How does an antibody grip a surface made largely of polar and charged side chains, which water already satisfies? That is the problem at this site on a MoaD/ThiS family protein from a Candidatus Lokiarchaeota archaeon. Its strands, loops and helix present glutamates, asparagines and lysines around a few nonpolar residues.

Target sequence: MTEENNSINITVKFFATFQKYGPKKAQIEVPKGTNVEAILKKYKIPYKDKNLIIIINGRPHQKLYTEINENDIVAIFPPLAGG

Starting antibody Fv: VH: QVQLQQSGPRLVRPSQTLSLTCAISGDSISKPFVSWSWIRQSPSRGLEWLGRTLYNKKWHNDYAVSVKSRITVNPDTSRNQFTLQLNSVTPEDTALYYCARKEIPPPDNGEYREYWGQGTLVTVSS VL: QSALTQPASVSGSPGQSITISCTGTSSDVRRYTVWSWYQQHPDKAPKVLLYEVSKRPSGVSSRFSGSKSGNTASLTISGLQAEDQADYHCSSKGSKGAYVFGGGTKLTVL

Folding the sequences together gives this model.
Amino acid sequence: MTEENNSINITVKFFATFQKYGPKKAQIEVPKGTNVEAILKKYKIPYKDKNLIIIINGRPHQKLYTEINENDIVAIFPPLAGG
Amino acid sequence: QVQLQQSGPRLVRPSQTLSLTCAISGDSISKPFVSWSWIRQSPSRGLEWLGRTLYNKKWHNDYAVSVKSRITVNPDTSRNQFTLQLNSVTPEDTALYYCARKEIPPPDNGEYREYWGQGTLVTVSS
Amino acid sequence: QSALTQPASVSGSPGQSITISCTGTSSDVRRYTVWSWYQQHPDKAPKVLLYEVSKRPSGVSSRFSGSKSGNTASLTISGLQAEDQADYHCSSKGSKGAYVFGGGTKLTVL
């Protein structure tokens, strides 16, 4: 019998100057269907008009709409300074 | 100020169904991403999470494996309450039963609260 | 048998620090990643002390702190007070949506 799972456990990692928004590593429970944007809002990370770097399980170029899954490791980096 | 009010204590005979109600004031049961749970406590097993219902586009339930075949947790939006139904009880189901409310994820402003009902002692005995 | 193992009892004197451990019974460290701690006085419902391993809700004293290493979470109470005499429960949320509790630890303040 397949259990319905309505929340997921994930790890969020904050890098460089973004460690001011949370601990280096946060292990949290979020609803199933949570996307990158929801994580940014939870930690009050300013993302409008910014090129944030989001890496999930080592895969770069994640979008605000990217859905997060059970046991995902979401790494959040500040925008690159160069151009 | 959220409050959870449980219906009073129950004496239930073996093989019957245990039914409890948790009435909610100060909040709506339909609020998305809120876990409405039942937990029980006994001297032999301590605190034991039984199950929950949660609204996310529709109602979803998660139940502990130990009771999954016998448990139902139902939201009642018209009465702003949720219920526990536990079928085929035995004396081992004798416990102090709590309902609880938990936001998922918790608010990140230090205002995190879990709200628990007052507890209902249910005895399963002939 | 609880899925989370706590010592049955601990004791300390006023002003001392004590630590209560809570260890998962599974070797899969991903199973026990989100931890909470509850304080329960006699005839009262449990009250959350810590959530997400180490975060304190508003109104919980900074004397309560939490940490995690592998499958083990720890609650540390510094500057023990008589009011700290209570039962303490750990809880974790598993990967399949189920919550589990430890067996509880009775803290006696001598």
């Amino acid at each position: 019998m397949t259990e319905e799972n309505n929340s997921i456990n994930i790890t969020v990692k904050f890098f460089a100057t973004f460690q001011k928004y949370g601990p280096k590593k946060a292990q949290i429970e979020v609803p199933k269907g949570t996307n990158v944007e929801a994580i940014l809002k939870k930690y009050k990370i300013p993302y409008k008009d910014k090129n944030l770097i989001i890496i999930i399980n080592g895969r770069p170029h994640q979008k605000l709409y990217t859905e997060i899954n059970e046991n995902d490791i979401v790494a959040i980096f500040p925008p690159l300074a160069g151009g | 100020q959220v409050q959870l009010q449980q219906s009073g204590p129950r004496l239930v005979r073996p093989s019957q169904t245990l039914s409890l109600t948790c009435a909610i004031s100060g909040d709506s049961i339909s609020k998305p991403f809120v876990s409405w749970s039942w937990i029980r406590q006994s001297p032999s097993r301590g605190l034991e999470w039984l199950g929950r219902t949660l609204y996310n586009k529709k109602w979803h339930n998660d139940y502990a494996v130990s009771v999954k075949s016998r448990i139902t947790v139902n939201p009642d939006t018209s009465r702003n309450q949720f219920t526990l139904q536990l079928n085929s009880v035995t004396p081992e189901d004798t416990a102090l039963y709590y309902c609880a409310r938990k936001e998922i994820p918790p608010p990140d402003n230090g205002e995190y609260r879990e709200y628990w009902g007052q507890g209902t002692l249910v005895t399963v005995s002939s | 048998q609880s899925a989370l193992t706590q010592p049955a009892s601990v004791s300390g004197s006023p002003g001392q620090s004590i630590t209560i451990s809570c260890t998962g019974t599974s070797s899969d460290v991903r199973r026990y990643t989100v931890w909470s701690w509850y304080q329960q006085h006699p005839d009262k419902a449990p009250k959350v002390l810590l959530y997400e391993v180490s975060k304190r809700p508003s109104g919980v004293s900074s004397r309560f702190s939490g940490s995690k290493s592998g499958n083990t979470a720890s609650l540390t109470i510094s500057g023990l007070q008589a009011e700290d005499q209570a039962d303490y429960h750990c809880s974790s949320k598993g990967s399949k949506g189920a919550y589990v509790f430890g067996g509880g630890t009775k803290l006696t303040v001598l």

Residues are numbered sequentially along each chain. All structures and binding outcomes here are computed, and none is measured. Each design is built on, and compared with, the best one so far, called the incumbent.

## Design 1: CDR-L3

What's the binding outcome of light-chain Lys96→Asn?

Result: A predicted reduction. The lysine only grazes target Glu3 and Asn5, and with asparagine the complex has no reliable structure. Losing a positive charge beside an acidic loop might matter, but such faint contacts do not establish a cause.

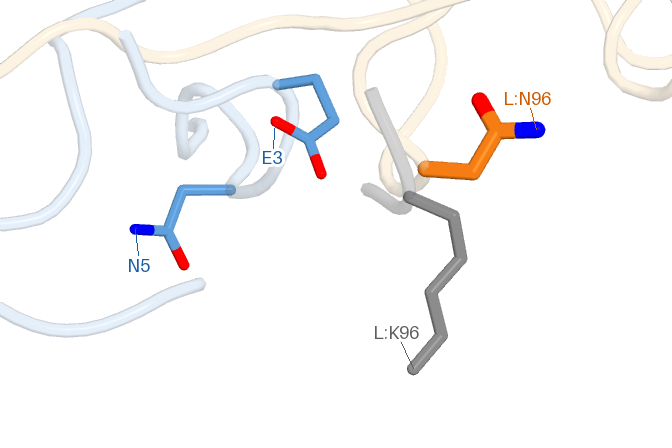
Light-chain Lys96→Asn near target Glu3 and Asn5, with the old side chain gray, the new one orange and target residues blue. In every panel, a dashed line is a polar contact in that particular model; only those that persist from model to model count as bonds in the text.

## Design 2: CDR-H3 and CDR-L1

Would you expect heavy-chain Ile104→Met with light-chain Val34→Ser to destabilise the complex?

Result: Yes, the complex is predicted to be less stable. Ile104 rests against target Ser7, Glu29, Val30 and Pro31, and Val34 against target Asn9, Ile28 and Glu29. The variant cannot be placed with confidence. Flexible methionine or small, polar serine could each disturb this packing.

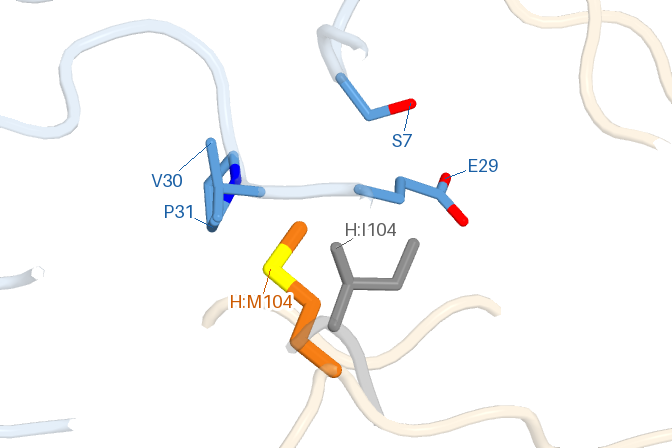
Heavy-chain Ile104→Met, overlaid on the earlier pose, with target Ser7, Glu29, Val30 and Pro31.

## Design 3: CDR-H3 and CDR-L3

How would heavy-chain Pro105→Glu with light-chain Ser95→Leu change the interaction?

Result: It is predicted to weaken. Pro105 lies against target Val30, Pro31 and Lys42, while Ser95 touches target Glu70 and makes a backbone hydrogen bond to target Asn5. Both positions switch polarity, and no dependable binding geometry emerges to show which matters.

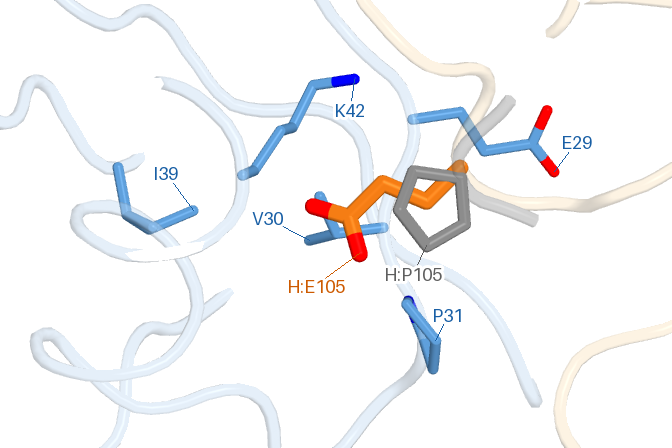
Heavy-chain Pro105→Glu, overlaid on the earlier pose, near target Val30, Pro31 and Lys42.

## Design 4: CDR-H3

What happens to binding if we go with heavy-chain Pro105→Gln alone?

Result: Predicted binding gets weaker, and the bound arrangement is again uncertain. Like glutamate, glutamine replaces a compact ring with a flexible polar chain. Proline probably both covers target Val30 and Pro31 and restrains the antibody loop.

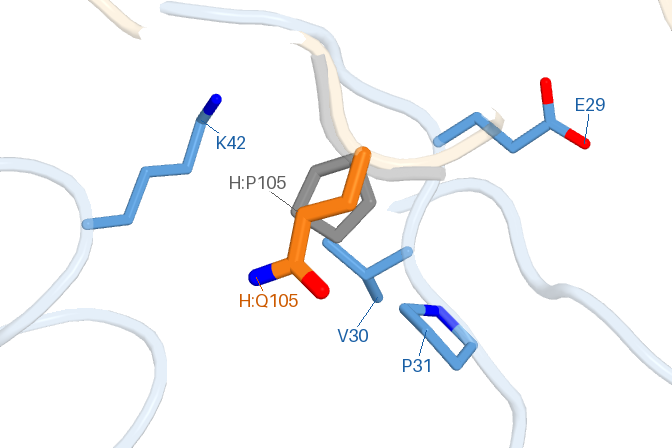
Heavy-chain Pro105→Gln beside target Glu29, Val30, Pro31 and Lys42.

## Design 5: CDR-H2 and CDR-L3

Could heavy-chain Asn56→His with light-chain Gly94→Leu give the binder a tighter hold?

Result: Yes, a tighter hold is predicted, and this becomes the incumbent. His56 keeps the hydrogen bond to the backbone of target Lys32 and adds packing against target Pro31 and Gly33. Where Gly94 hardly reaches target Asn9, Leu94 makes a backbone hydrogen bond to it, although light-chain Lys93 loses its own. Either mutation could account for the gain.

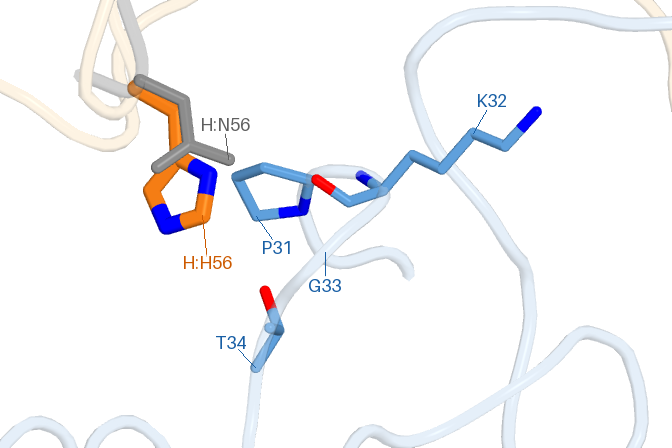
Heavy-chain Asn56→His, with the old binder overlaid on the new pose, near target Pro31, Lys32 and Gly33.

## Design 6: CDR-L2 and CDR-L3

What's the binding outcome of light-chain Glu52→His with light-chain Gly97→His?

Result: No meaningful shift is predicted, so the incumbent stays. Both original residues make only glancing contact. His52 now leans on target Ile28, and His97 packs against and hydrogen-bonds to target Glu3. These contacts may merely repay the cost of stripping water from polar groups.

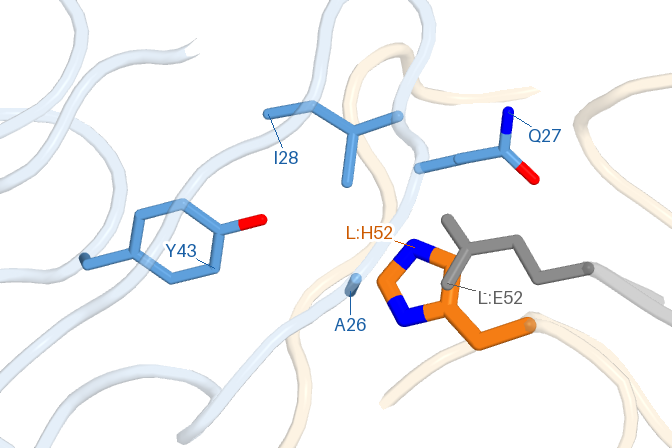
Light-chain Glu52→His with target Ala26, Gln27, Ile28 and Tyr43.

## Design 7: CDR-L3

Would you expect light-chain Lys96→Asn to destabilise the current incumbent's complex?

Result: Yes, severe destabilisation is predicted. In this background Lys96 lies against target Glu70 and makes a backbone hydrogen bond to it. The asparagine variant has no trustworthy bound structure. Asparagine could in principle make the same backbone bond, so the contacts leave the size of the loss unexplained.

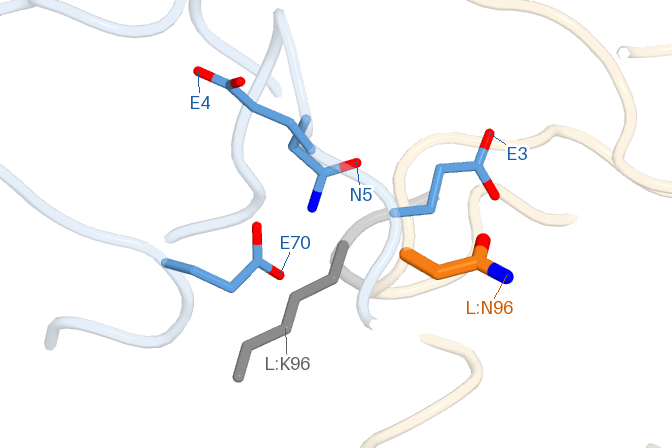
Light-chain Lys96→Asn with target Glu3, Glu4, Asn5 and Glu70.

## Design 8: CDR-H3

How would heavy-chain Ile104→Tyr change the interaction with the target?

Result: It would greatly weaken the modelled interaction. The incumbent's isoleucine sits against target Glu29, whereas the tyrosine variant finds no convincing fit. A long aromatic side chain is probably too bulky to lie against this strand.

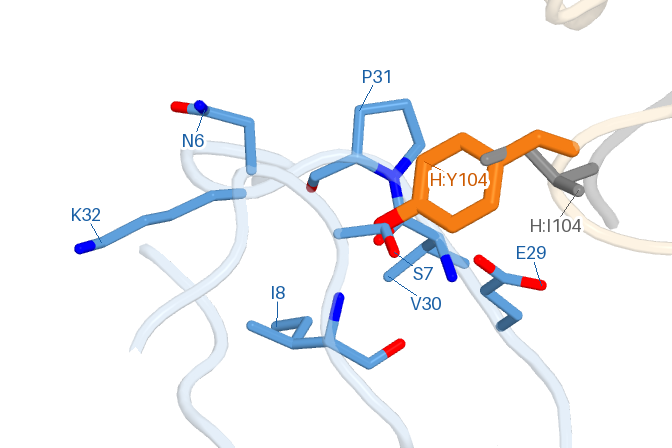
Heavy-chain Ile104→Tyr, overlaid on the earlier pose, near target Ser7, Glu29, Val30 and Pro31.

## Design 9: CDR-L3

What happens to binding if we go with light-chain Lys96→Gly?

Result: Predicted binding improves, making this the incumbent. Glycine gives up the packing against target Glu70 but keeps the backbone hydrogen bond. The backbone bond to target Asn9 also moves from light-chain Leu94 back to Lys93. Positive charge at position 96 therefore looks dispensable. Since asparagine does poorly here, glycine may help by letting the loop bend more freely.

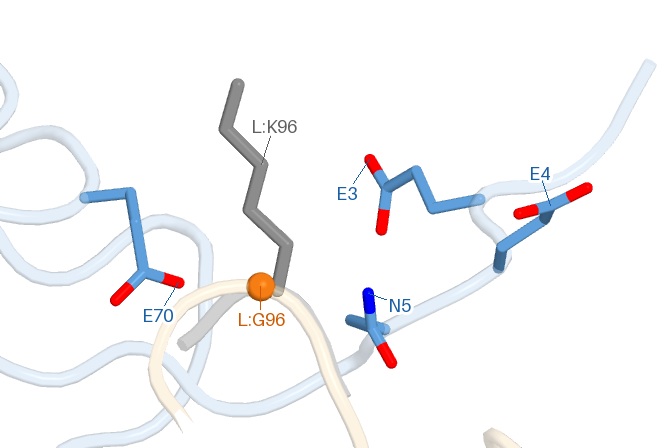
Light-chain Lys96→Gly with target Glu3, Glu4, Asn5 and Glu70.

## Design 10: CDR-L1 and CDR-L3

Could light-chain Val34→Leu with light-chain Leu94→Val tighten the hold?

Result: No, the predicted hold is looser. Val34 touches target Asn9 and Ile28, while Leu34 covers target Gln27, Ile28 and Glu29. Position 94 loses its faint contact with target Asn9. Heavy-chain His56 and His60 also lose hydrogen bonds to target Lys32 and Asn6, respectively, suggesting that the whole antibody sits differently.

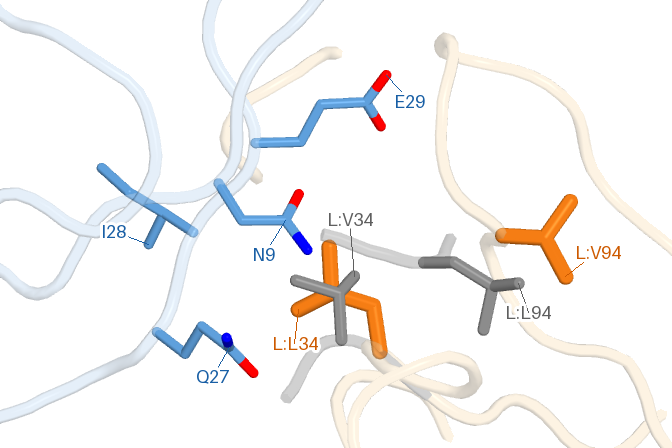
Light-chain Val34→Leu and Leu94→Val with target Asn9, Gln27, Ile28 and Glu29.

## Design 11: CDR-H1 and CDR-L3

What's the binding outcome of heavy-chain Phe33→Trp with light-chain Gly97→Asn?

Result: A large predicted reduction. Phe33 rests on target Pro31 and Gly97 skims target Asn5, but the variant's placement is too uncertain to assign contacts. Both mutations add bulk, so crowding at either position is plausible.

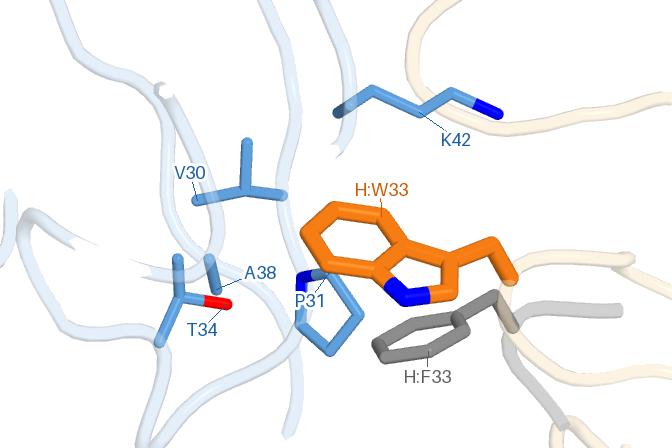
Heavy-chain Phe33→Trp near target Val30, Pro31, Thr34, Ala38 and Lys42.

## Design 12: CDR-L3

Would you expect light-chain Leu94→Phe with light-chain Ser95→Thr to destabilise the complex?

Result: Yes, the modelled complex is less stable. Phe94, like leucine, scarcely meets target Asn9. Ser95 hydrogen-bonds to target Asn9, Glu70 and Asn71, whereas Thr95 only rests against Glu70. The salt bridge from heavy-chain Lys102 to target Glu29 also disappears. Threonine's extra methyl may misalign its hydroxyl, though phenylalanine could contribute to the loss.

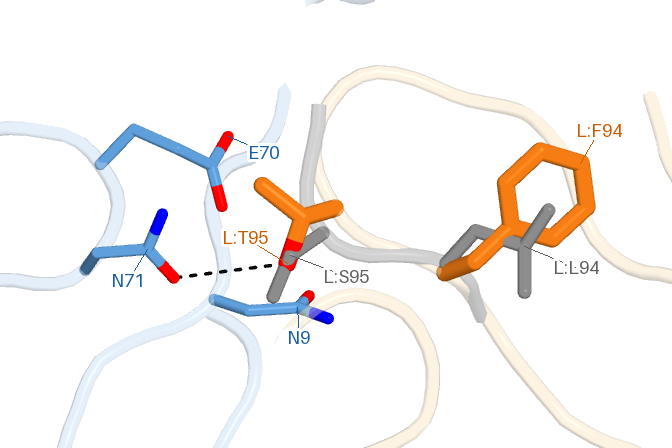
Light-chain Leu94→Phe and Ser95→Thr with target Asn9, Glu70 and Asn71.

## Design 13: CDR-H3 and CDR-L1

How would heavy-chain Ile104→Leu with light-chain Val34→Ser change the interaction?

Result: It is predicted to weaken sharply. Ile104 contacts target Glu29 and Pro31, and Val34 contacts target Asn9 and Ile28. Their replacements yield no credible complex. Leucine keeps isoleucine's size but moves its branch, which could spoil the fit, although the serine may equally be responsible.

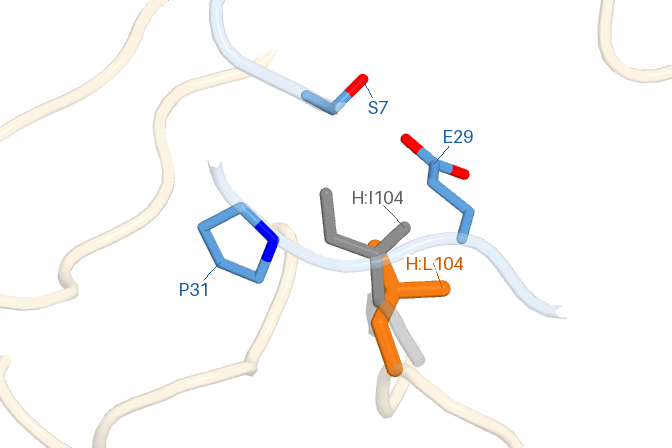
Heavy-chain Ile104→Leu with target Ser7, Glu29 and Pro31.

## Design 14: CDR-L3

What happens to binding if we go with light-chain Lys93→Ser?

Result: Predicted binding gets much weaker. Serine keeps the backbone hydrogen bond to target Asn9 and adds another, but loses lysine's packing against target Ser7 and Glu29. Heavy-chain Lys102 also loses its salt bridge to that glutamate. A long, positive side chain seems to support this region in a way that an extra hydrogen bond cannot replace.

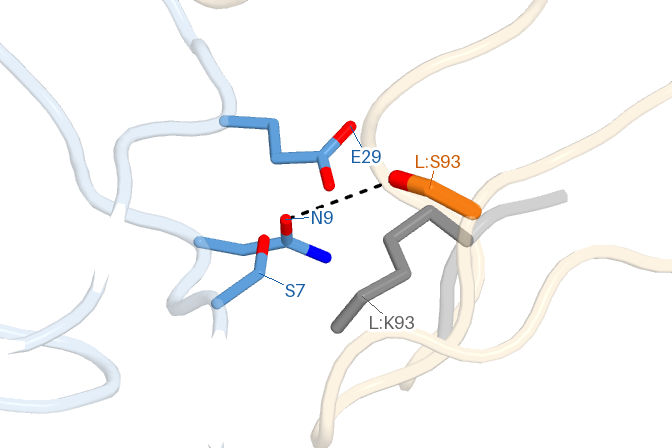
Light-chain Lys93→Ser with target Ser7, Asn9 and Glu29.

## Design 15: CDR-H1 and CDR-H2

Could heavy-chain Phe33→Tyr with heavy-chain His56→Asn give a tighter hold?

Result: Yes, the computed hold is tighter, and both mutations enter the incumbent. Tyr33 still rests on target Pro31. The restored Asn56 keeps the bond to the backbone of target Lys32 without histidine's packing. Heavy-chain Ile104 now also reaches target Ser7 and Val30, suggesting a closer fit against the strands.

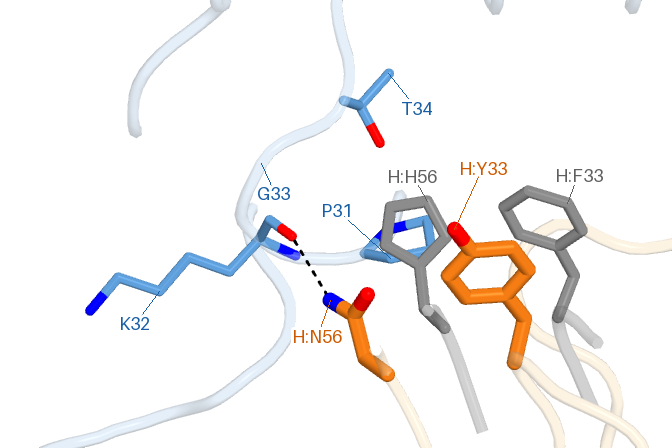
Heavy-chain Phe33→Tyr and His56→Asn with target Pro31, Lys32, Gly33 and Thr34.

## Design 16: CDR-H3 and CDR-L1

What's the binding outcome of heavy-chain Ile104→Val with light-chain Arg30→Thr?

Result: A large reduction in predicted binding. Ile104 spans target Ser7, Glu29, Val30 and Pro31, while Arg30 only brushes target Asn71. Neither replacement holds a consistent contact. Valine may be too short, though losing arginine's charge could also matter.

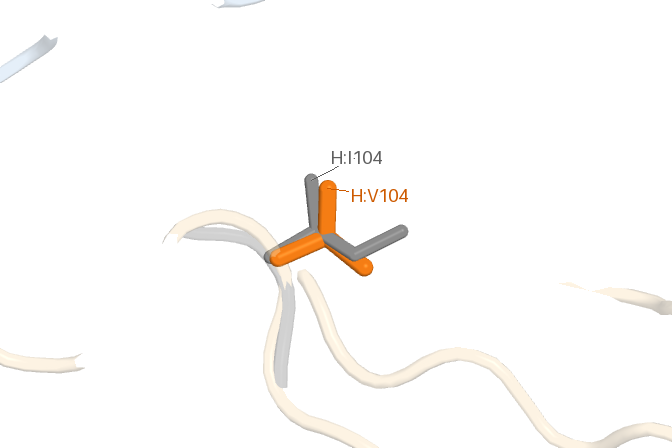
Heavy-chain Ile104→Val, with the old binder overlaid on the new pose and no target residue close enough to draw.

## Design 17: CDR-H1

Would you expect heavy-chain Tyr33→Phe to destabilise the complex?

Result: Yes, strong destabilisation is predicted. Tyrosine lies on target Pro31, and without its hydroxyl the antibody has no well-defined placement. This single mutation shows that the predictions favor Tyr33 when heavy-chain Asn56 is present. The contacts do not say why, as no hydrogen bond from the hydroxyl to the target appears.

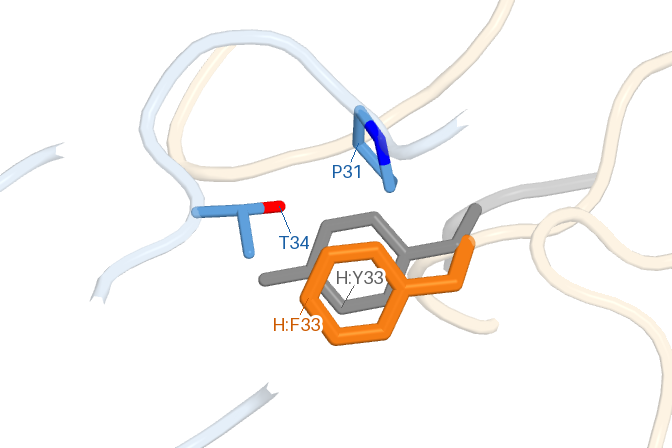
Heavy-chain Tyr33→Phe with target Pro31 and Thr34.

## Design 18: CDR-L1 and CDR-L3

How would light-chain Val34→Tyr with light-chain Gly97→Asn change the interaction?

Result: It would greatly weaken the predicted interaction. Val34 fits against target Asn9 and Ile28, and Gly97 makes a backbone hydrogen bond to target Asn5. The variant cannot be positioned reliably. Tyrosine may crowd the strands, or asparagine may restrict the loop.

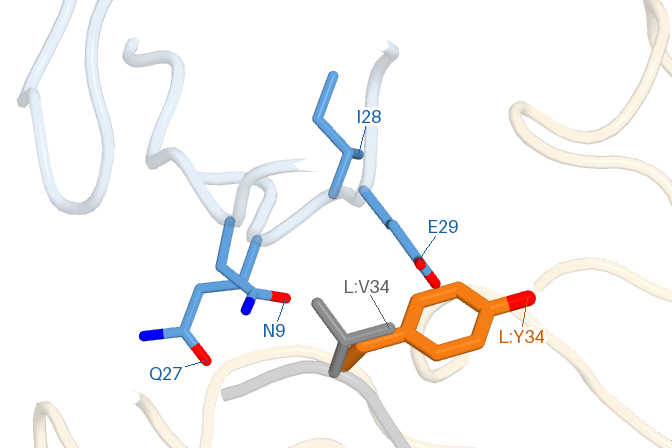
Light-chain Val34→Tyr with target Asn9, Gln27, Ile28 and Glu29.

## What does this target want from a binder?

Design 15 is the best overall, differing from the start by heavy-chain Phe33→Tyr and light-chain Gly94→Leu and Lys96→Gly. Its predicted binding is far better than the start's, with moderate confidence in the modelled interface.

Its sequence: VH: QVQLQQSGPRLVRPSQTLSLTCAISGDSISKPYVSWSWIRQSPSRGLEWLGRTLYNKKWHNDYAVSVKSRITVNPDTSRNQFTLQLNSVTPEDTALYYCARKEIPPPDNGEYREYWGQGTLVTVSS VL: QSALTQPASVSGSPGQSITISCTGTSSDVRRYTVWSWYQQHPDKAPKVLLYEVSKRPSGVSSRFSGSKSGNTASLTISGLQAEDQADYHCSSKLSGGAYVFGGGTKLTVL

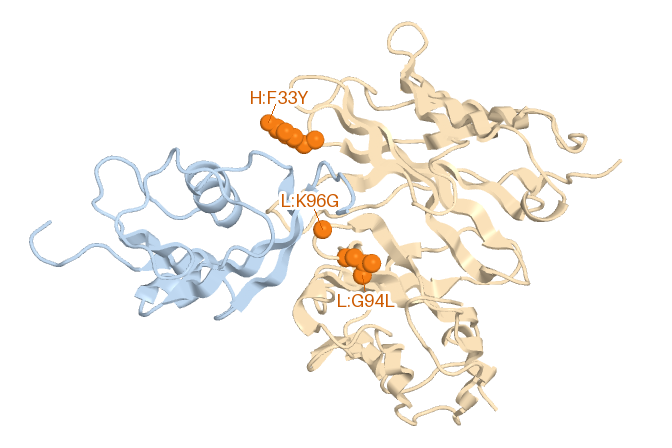
The whole final complex, with the target pale blue, the binder pale orange and side chains that differ from the start as orange spheres.

The predictions favor closely fitted packing along target Ile28 to Pro31: an aromatic ring with a hydroxyl at heavy-chain Tyr33, a branched hydrocarbon at heavy-chain Ile104, a rigid ring at heavy-chain Pro105 and a small nonpolar group at light-chain Val34. The evidence for Val34 comes only from paired mutations.

Around this patch they favor polar partners. Target Glu29 forms salt bridges with heavy-chain Arg52 and Lys102, hydrogen-bonds to light-chain Tyr99 and lies against the long side chain of light-chain Lys93. The target's loops suit small residues, with light-chain Ser95, Gly96 and Gly97 hydrogen-bonding to target Asn71, Glu70 and Asn5, respectively.

The predictions argue against aromatic bulk at heavy-chain position 104, flexible polar chains at heavy-chain 105, serine at light-chain 93 and asparagine at light-chain 96. They also favor preserving the fit across both chains, since an added local contact does not reliably improve computed binding.